# Side-chain replacements in a nanobody directed at protein S100

Target, protein S100 from Chordata: MSQLQAAMMAIIGVFRKNAGQDKTLNKTELKTLLETEFGDLLVNSKDKNAIDKVFKGLDRDGNGSVDFSEFVIMVAALSVAINDIR

Starting nanobody (both chains numbered sequentially): QVQLVESGGGLVQAGGSLRLSCAASGFTNATLQDGWYRQAPGKQRELVAAIVLDLMILYGDSVKGRFTISRGNAKNTVYLQMNSLSVEDTAVYYCARLVPVYGPDGGAGLRFYWGQGTQVTVSS

Predicted complex (target, then binder):
């Protein structure tokens, strides 16, 4: 298994660990995922609604859940920012 | 039609401060990232600061502690407060916004929009 394949499986695993039975993330599940995986990158933000804003930004059809495709978009956006900041 | 317009650049003495503004208009998609990039003569464009997913703020090592990115109300304006400026901060500063794009078949991608840039010159 290549490094890239292992990374892709890790992305899938993280999503599935946090998703509900419908294989999507509700807001609480997304919050838990972000705190677990990105807690060291969270801002010294005073924005109490940050999770709501992230959830609305990812939930493109407004159905109250974030699917794997939307999660991958989030991962891509973070990857771009981290790569560009170096 | 979407647009980003920077303002607030200029000439400043070393040790001084400037505040850049980026006015965003015409955007209907979710915002994945708002960022400030800069490009000095002969150098590659580099990301200076970013707000990612309305949650995370990243800073380049050379500006950490001196620069602060923020947004105004309603996400129409993005700011970069630059303090303790030095000659090495001389560059054209660009604001950029990353948004998702979706094709008619449900395919997904990412797109950056860029402003025209504003010059910041720090004299010693």
């Amino acid at each position: 298994m290549s490094q890239l394949q292992a990374a892709m499986m890790a992305i899938i695993g993280v999503f599935r660990k946090n998703a509900g039975q419908d294989k999507t993330l509700n807001k609480t599940e997304l919050k838990t995922l972000l705190e677990t995986e990105f807690g060291d990158l969270l801002v010294n933000s005073k924005d109490k609604n940050a999770i709501d804003k992230v959830f609305k930004g990812l939930d493109r059809d407004g159905n109250g859940s974030v699917d794997f495709s939307e999660f991958v978009i989030m991962v891509a956006a973070l990857s771009v920012a981290i790569n560009d900041i170096r | 039609q979407v647009q980003l317009v920077e303002s607030g650049g200029g000439l400043v003495q070393a040790g001084g401060s400037l505040r850049l503004s980026c006015a965003a208009s015409g955007f209907t998609n979710a915002t994945l990232q708002d960022g400030w990039y800069r490009q000095a003569p002969g150098k590659q464009r580099e990301l200076v600061a970013a707000i990612v997913l309305d949650l995370m703020i990243l800073y380049g090592d050379s500006v950490k502690g001196r620069f602060t990115i923020s947004r105004g109300n309603a996400k129409n304006t993005v700011y970069l407060q630059m303090n303790s400026l030095s000659v090495e901060d001389t560059a054209v500063y660009y604001c950029a916004r990353l948004v998702p794009v979706y094709g008619p078949d449900g395919g997904a991608g990412l797109r950056f929009y860029w402003g025209q840039g504003t010059q910041v010159t720090v004299s010693s």

All structures and binding outcomes described here were predicted by computation, and none was measured.

(1) Checked in silico, D54E in binder CDR2 looked like a wash. The aspartate had only grazed target A50 and K53, whereas the longer glutamate lay against K53 and formed a backbone hydrogen bond with target N44. These contacts brought no evident benefit, and the starting design remained the current lead.

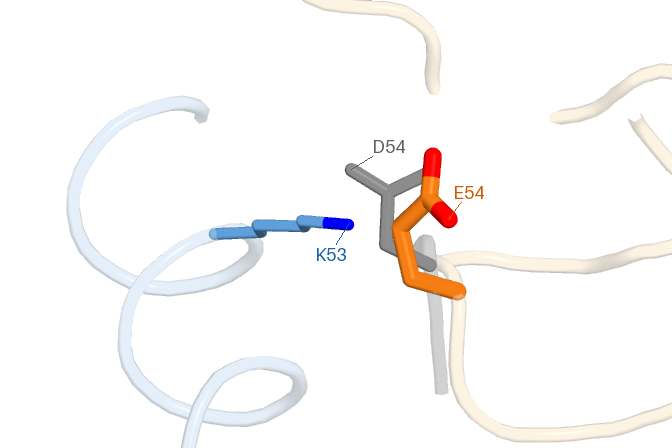
D54E beside target K53, with the old side chain in gray, the new one in orange and the target residue in blue. Here and below, any dashes link polar atoms that lie close in one sampled model; some don't hold up in repeat predictions, and the text doesn't count them.

(2) Were the binder to take on L53I and Y102F, the predicted result would be essentially no change in binding. In CDR2, isoleucine covered the same hydrophobic patch as leucine, formed by target V54, M74 and L78. In CDR3, phenylalanine still rested on target R60, suggesting that the tyrosine hydroxyl was dispensable. Neither replacement was kept.

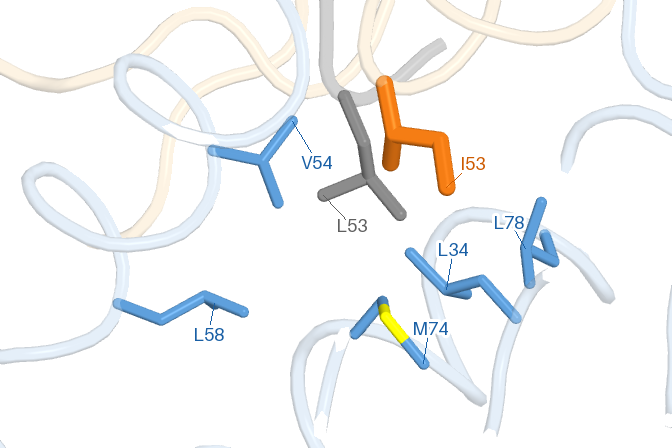
L53I among target L34, V54, L58, M74 and L78.

(3) With L110G in CDR3, the modelled hold of the binder on the target loosened greatly. Leucine had lain against A76 on a target helix, but the variant could not be placed reliably, leaving its contacts unknown. Glycine may have both removed useful nonpolar surface and made the loop too flexible.

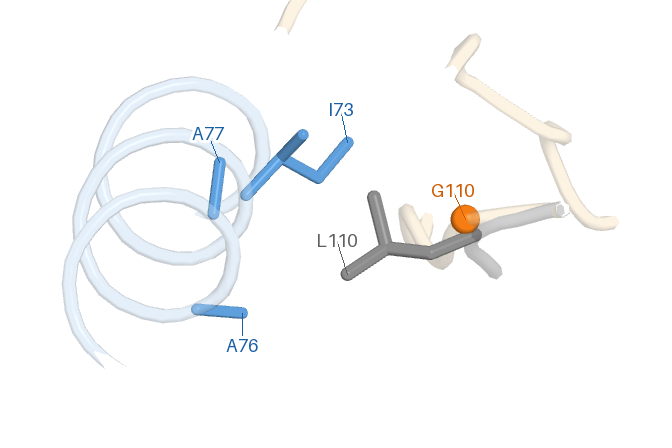
L110G, overlaid on the pose of the earlier design, with target I73, A76 and A77.

(4) With L58I in place in CDR2, predicted binding was weaker than for the current lead. Leucine had spanned target A81, I82 and I85, while isoleucine reached only I85. Because the two are equal in size and similarly hydrophobic, branching closer to the backbone probably fitted this helix less well.

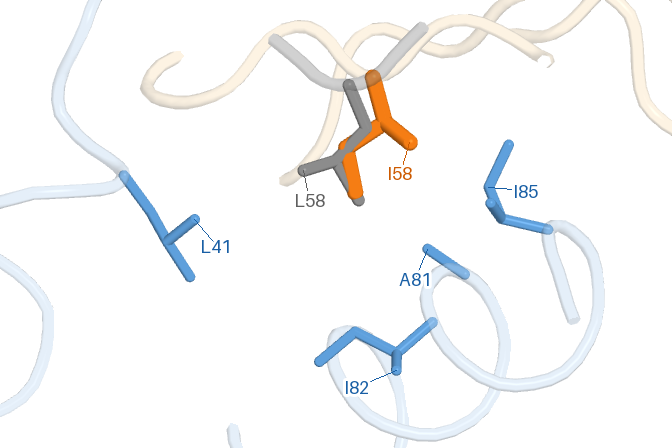
Binder L58I with target L41, A81, I82 and I85.

(5) The combination of Q33W, L98M and Y102E was computed to be unfavorable for binding. Tryptophan settled on target A77, which glutamine had only brushed, and methionine kept the contact of leucine with target A77 while adding V80. However, glutamate lost the tyrosine's contact with target R60 despite its complementary charge, and binder L110 left target A76. The losses may have outweighed the gains, though no single replacement could be blamed.

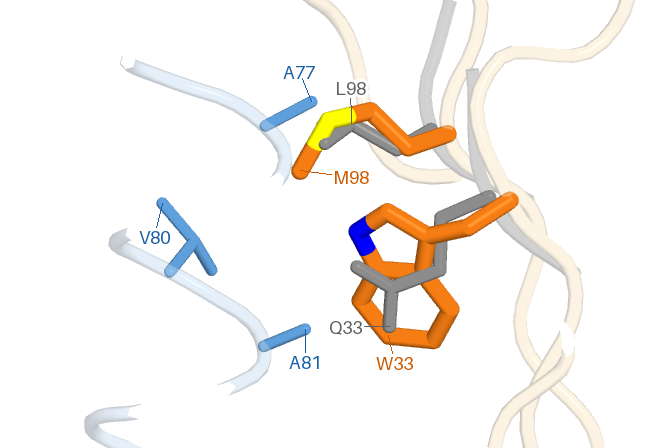
Q33W and L98M with target A77, V80 and A81.

(6) In silico, the affinity of the variant carrying L58V, Y59F and F112L declined sharply relative to the current lead. Binder L58 had covered target A81, I82 and I85, binder Y59 had skimmed I85, and binder F112 had rested on target V80. No dependable arrangement of the complex emerged. Shrinking two hydrophobic contacts on one helix was a plausible cause, but their effects were not separated.

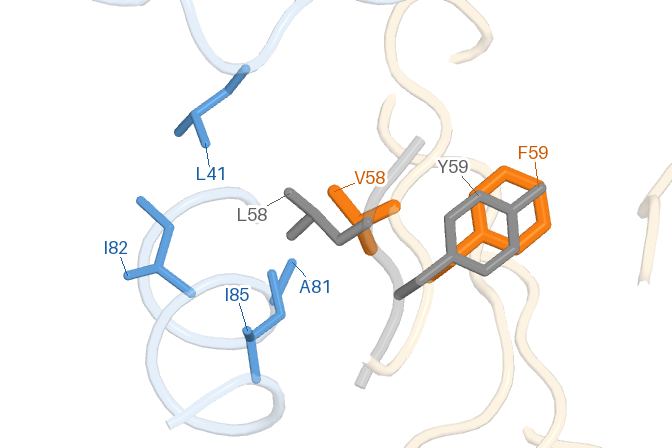
Binder L58V and Y59F with target L41, A81, I82 and I85.

(7) Checked in silico, A30F, P100K and A108P together looked like an upgrade. In CDR1, phenylalanine retained the contact with target G57 and extended to V54. Binder P100 had scarcely reached target I73, whereas lysine lay along it, hydrogen-bonded to the backbone of target G57 and L58, and formed a salt bridge with target E70. The new proline added target S69 to alanine's contact with I73. Binder L55 and L110 gained target A50 and I73, respectively, although binder K75 approached the like-charged target K53. Added nonpolar coverage and polar pairing may both have helped, and this variant became the current lead.

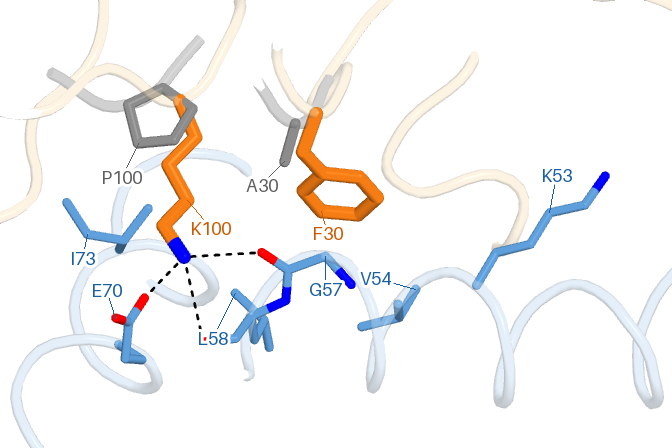
P100K and A30F with target K53, V54, G57, L58, E70 and I73.

(8) Introducing D54T and I57N resulted in no appreciable change in predicted binding. Threonine made a backbone hydrogen bond with target N44 in place of aspartate's marginal contacts, and asparagine leaned on target V43 as isoleucine had. Binder L58 lost target I82. Both replaced positions appeared tolerant, but the variant was not carried forward.

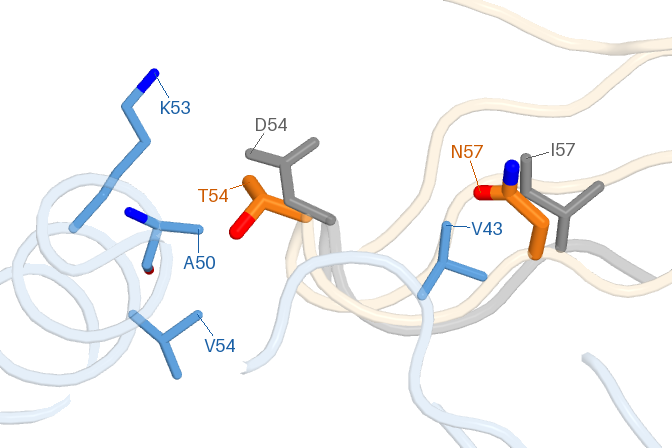
D54T and I57N with target V43, A50, K53 and V54.

(9) With L32F in CDR1, the computed hold on the target tightened. Leucine had contacted target I73 and A77, and phenylalanine kept both while reaching target L58 and M74. The larger ring probably filled the hydrophobic space between two target helices more completely. Binder L110 gained target A77, while binder L47, V52 and M56 lost target A81, L78 and F38, respectively. The variant became the current lead.

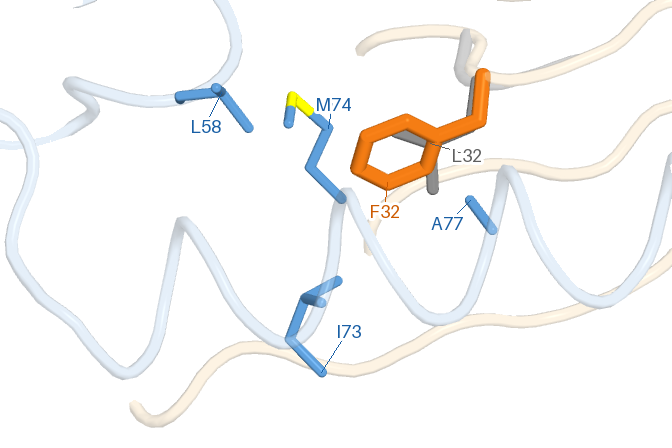
L32F among target L58, I73, M74 and A77.

(10) With Q33M and D54E in place, predicted binding was stronger than for the current lead. Both original residues had made only glancing contacts. Methionine now sat on target A81, and glutamate lay along target A50, K53 and V54. Binder L47 and M56 regained target A81 and F38, respectively, and binder L98 added target V80. D54E alone had been neutral in variant 1, which hinted at a role for methionine, but the background and the glutamate contacts differed here. Both replacements entered the current lead.

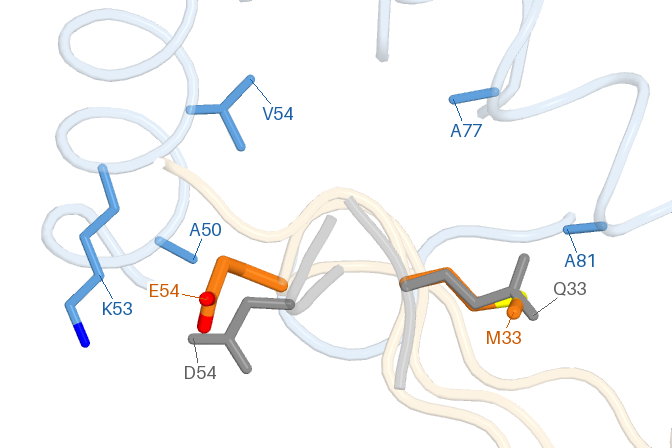
D54E and Q33M with target A50, K53, V54, A77 and A81.

(11) Together, E54D, K100R and P108A were predicted to be unfavorable for binding. Aspartate drew back from target A50, K53 and V54, and alanine kept only a trace of proline's contact with target S69, E70 and I73. Arginine preserved the hydrogen bonds to the target backbone, but lost the salt bridge with target E70 and came near the positive target R60. Any of these changes could have contributed.

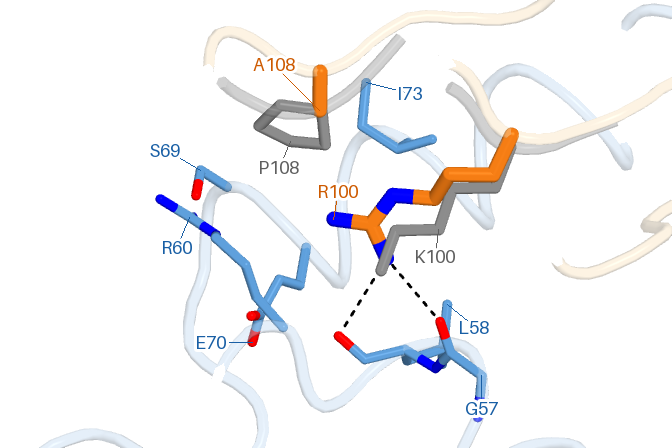
K100R and P108A with target G57, L58, R60, S69, E70 and I73.

(12) In silico, the affinity of the L58D variant declined relative to the current lead. Aspartate still met target I85 but no longer reached A81, which binder L47 also lost. A short, charged side chain probably suited this nonpolar surface poorly. Isoleucine had likewise failed to reach target A81 in variant 4, suggesting that this contact mattered.

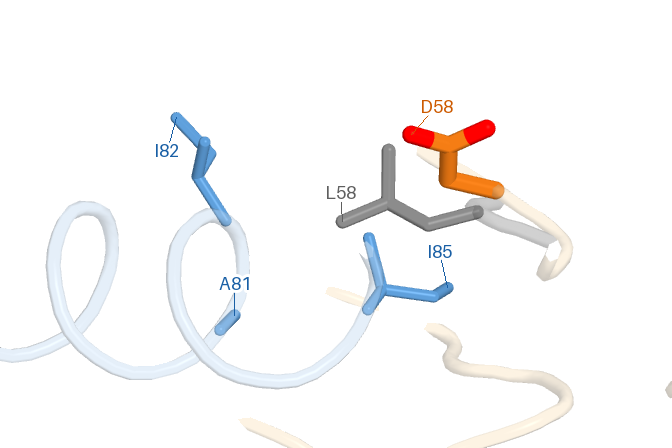
Binder L58D with target A81, I82 and I85.

(13) Checked in silico, M56V with L110M looked like an even trade. Binder M56 had touched target F38, L41, L42 and L78, of which valine kept only L41. Binder M110 retained target A76 and A77 but not I73. Binder F32 and L53 also shed contacts, while binder V52 gained target L78 and A81. The contacts did not readily explain why so much loss was tolerated, and the current lead was retained.

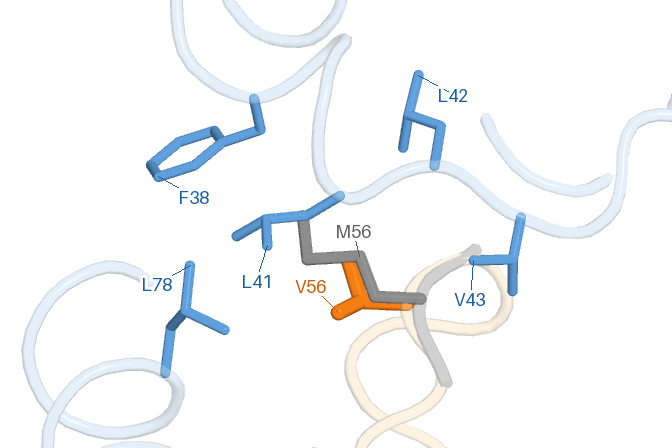
M56V with target F38, L41, L42, V43 and L78.

(14) Were the binder to take on L53I and L98P, the expected result would be reduced binding. Isoleucine kept target L78 but lost V54 and M74, and proline gave up leucine's contacts with target A77 and V80. Binder E54 and L110 lost contacts too. Since L53I had been tolerated in variant 2, distortion of CDR3 by proline was a reasonable suspicion, although isoleucine also fitted less well here.

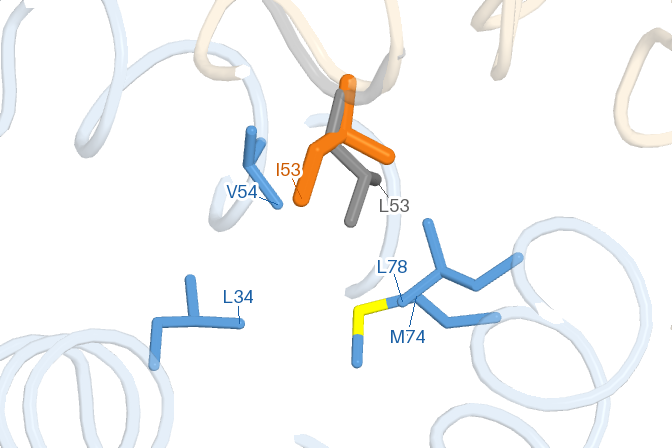
L53I with target L34, V54, M74 and L78.

(15) With F30N, L53F and F112A, the modelled hold on the target loosened greatly. Binder N30 and A112 made no lasting contact where the aromatic rings had covered target V54, G57 and V80. Binder F53 met target V54 and M74 but not L78, which binder V52 picked up, and binder F32, E54 and P108 also lost contacts. Removing two rings from the interface probably contributed, though neither removal was tested alone.

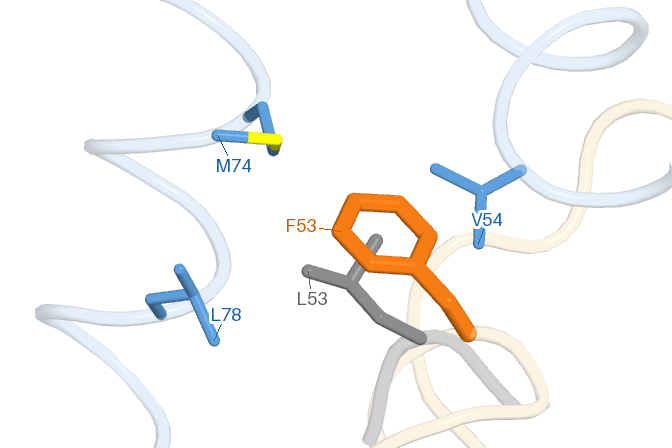
L53F with target V54, M74 and L78.

(16) With L55S and G107E in place, predicted binding was about the same as for the current lead. Leucine had contacted target L42, A50 and I51 and shared a main-chain hydrogen bond with target V43, whereas serine only skirted that region. Binder G107 had grazed target R60, and glutamate found no stable partner. Binder V52 gained target L78, and binder E54 neared the like-charged target D47. The leucine contacts seemed dispensable, but neither replacement was adopted.

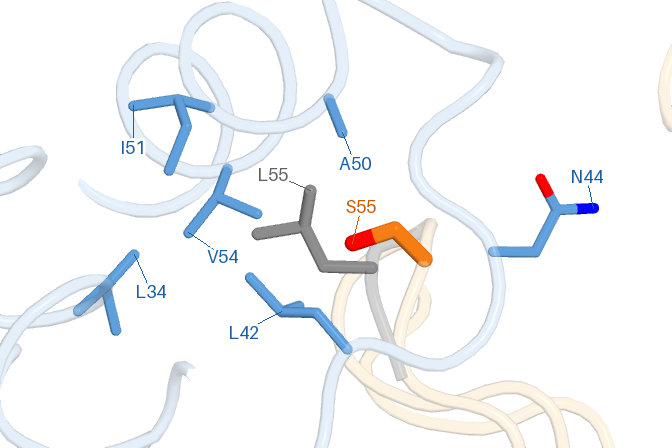
L55S with target L34, L42, N44, A50, I51 and V54.

(17) L53F alone was computed to be unfavorable for binding. The ring kept target M74 and L78 but exchanged V54 for A77, and binder F32 lost target M74. Binder E54 traded its close fit against target A50 and K53 for a salt bridge with K53. A second ring probably crowded the patch already occupied by binder F32, which had also lost target M74 in variant 15.

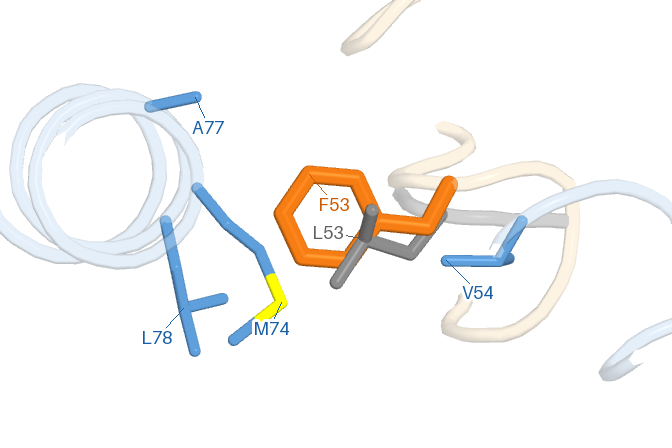
L53F with target V54, M74, A77 and L78.

The best design overall was variant 10, which carried A30F, L32F, Q33M, D54E, P100K and A108P. It was predicted to bind far better than the starting nanobody, and its interface was modelled with confidence.

Final sequence: QVQLVESGGGLVQAGGSLRLSCAASGFTNFTFMDGWYRQAPGKQRELVAAIVLELMILYGDSVKGRFTISRGNAKNTVYLQMNSLSVEDTAVYYCARLVKVYGPDGGPGLRFYWGQGTQVTVSS

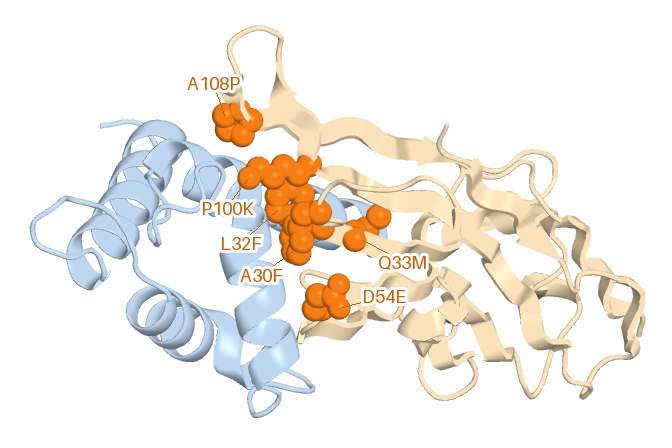
The final complex, with the target in pale blue, the binder in pale orange and side chains that differ from the start as orange spheres.

Overall, the predictions favored a binder that covered the target's nonpolar helical surfaces with closely fitting hydrophobic side chains. The clearest single gain came from phenylalanine at binder position 32, against target L58, I73, M74 and A77. Single replacements also supported leucine at binder positions 53 (on target V54, M74 and L78) and 58 (on target A81 and I85), and a substantial side chain at 110, where methionine was tolerated in a pair.

Support for binder F30, M33, E54, L98, P108 and F112 came only from combined replacements, as did that for binder K100, which linked target E70 to the backbone of target G57 and L58. Framework residues Y37 and L47 of the binder met target D84 but were never varied. Binder positions 55 to 57, facing the target loop around V43, appeared more permissive.

The predictions disfavored glycine at binder position 110, isoleucine or aspartate at 58, and phenylalanine at 53 alongside F32. They also disfavored combinations that removed the rings at binder positions 30, 102 or 112, or placed proline at 98 or arginine at 100.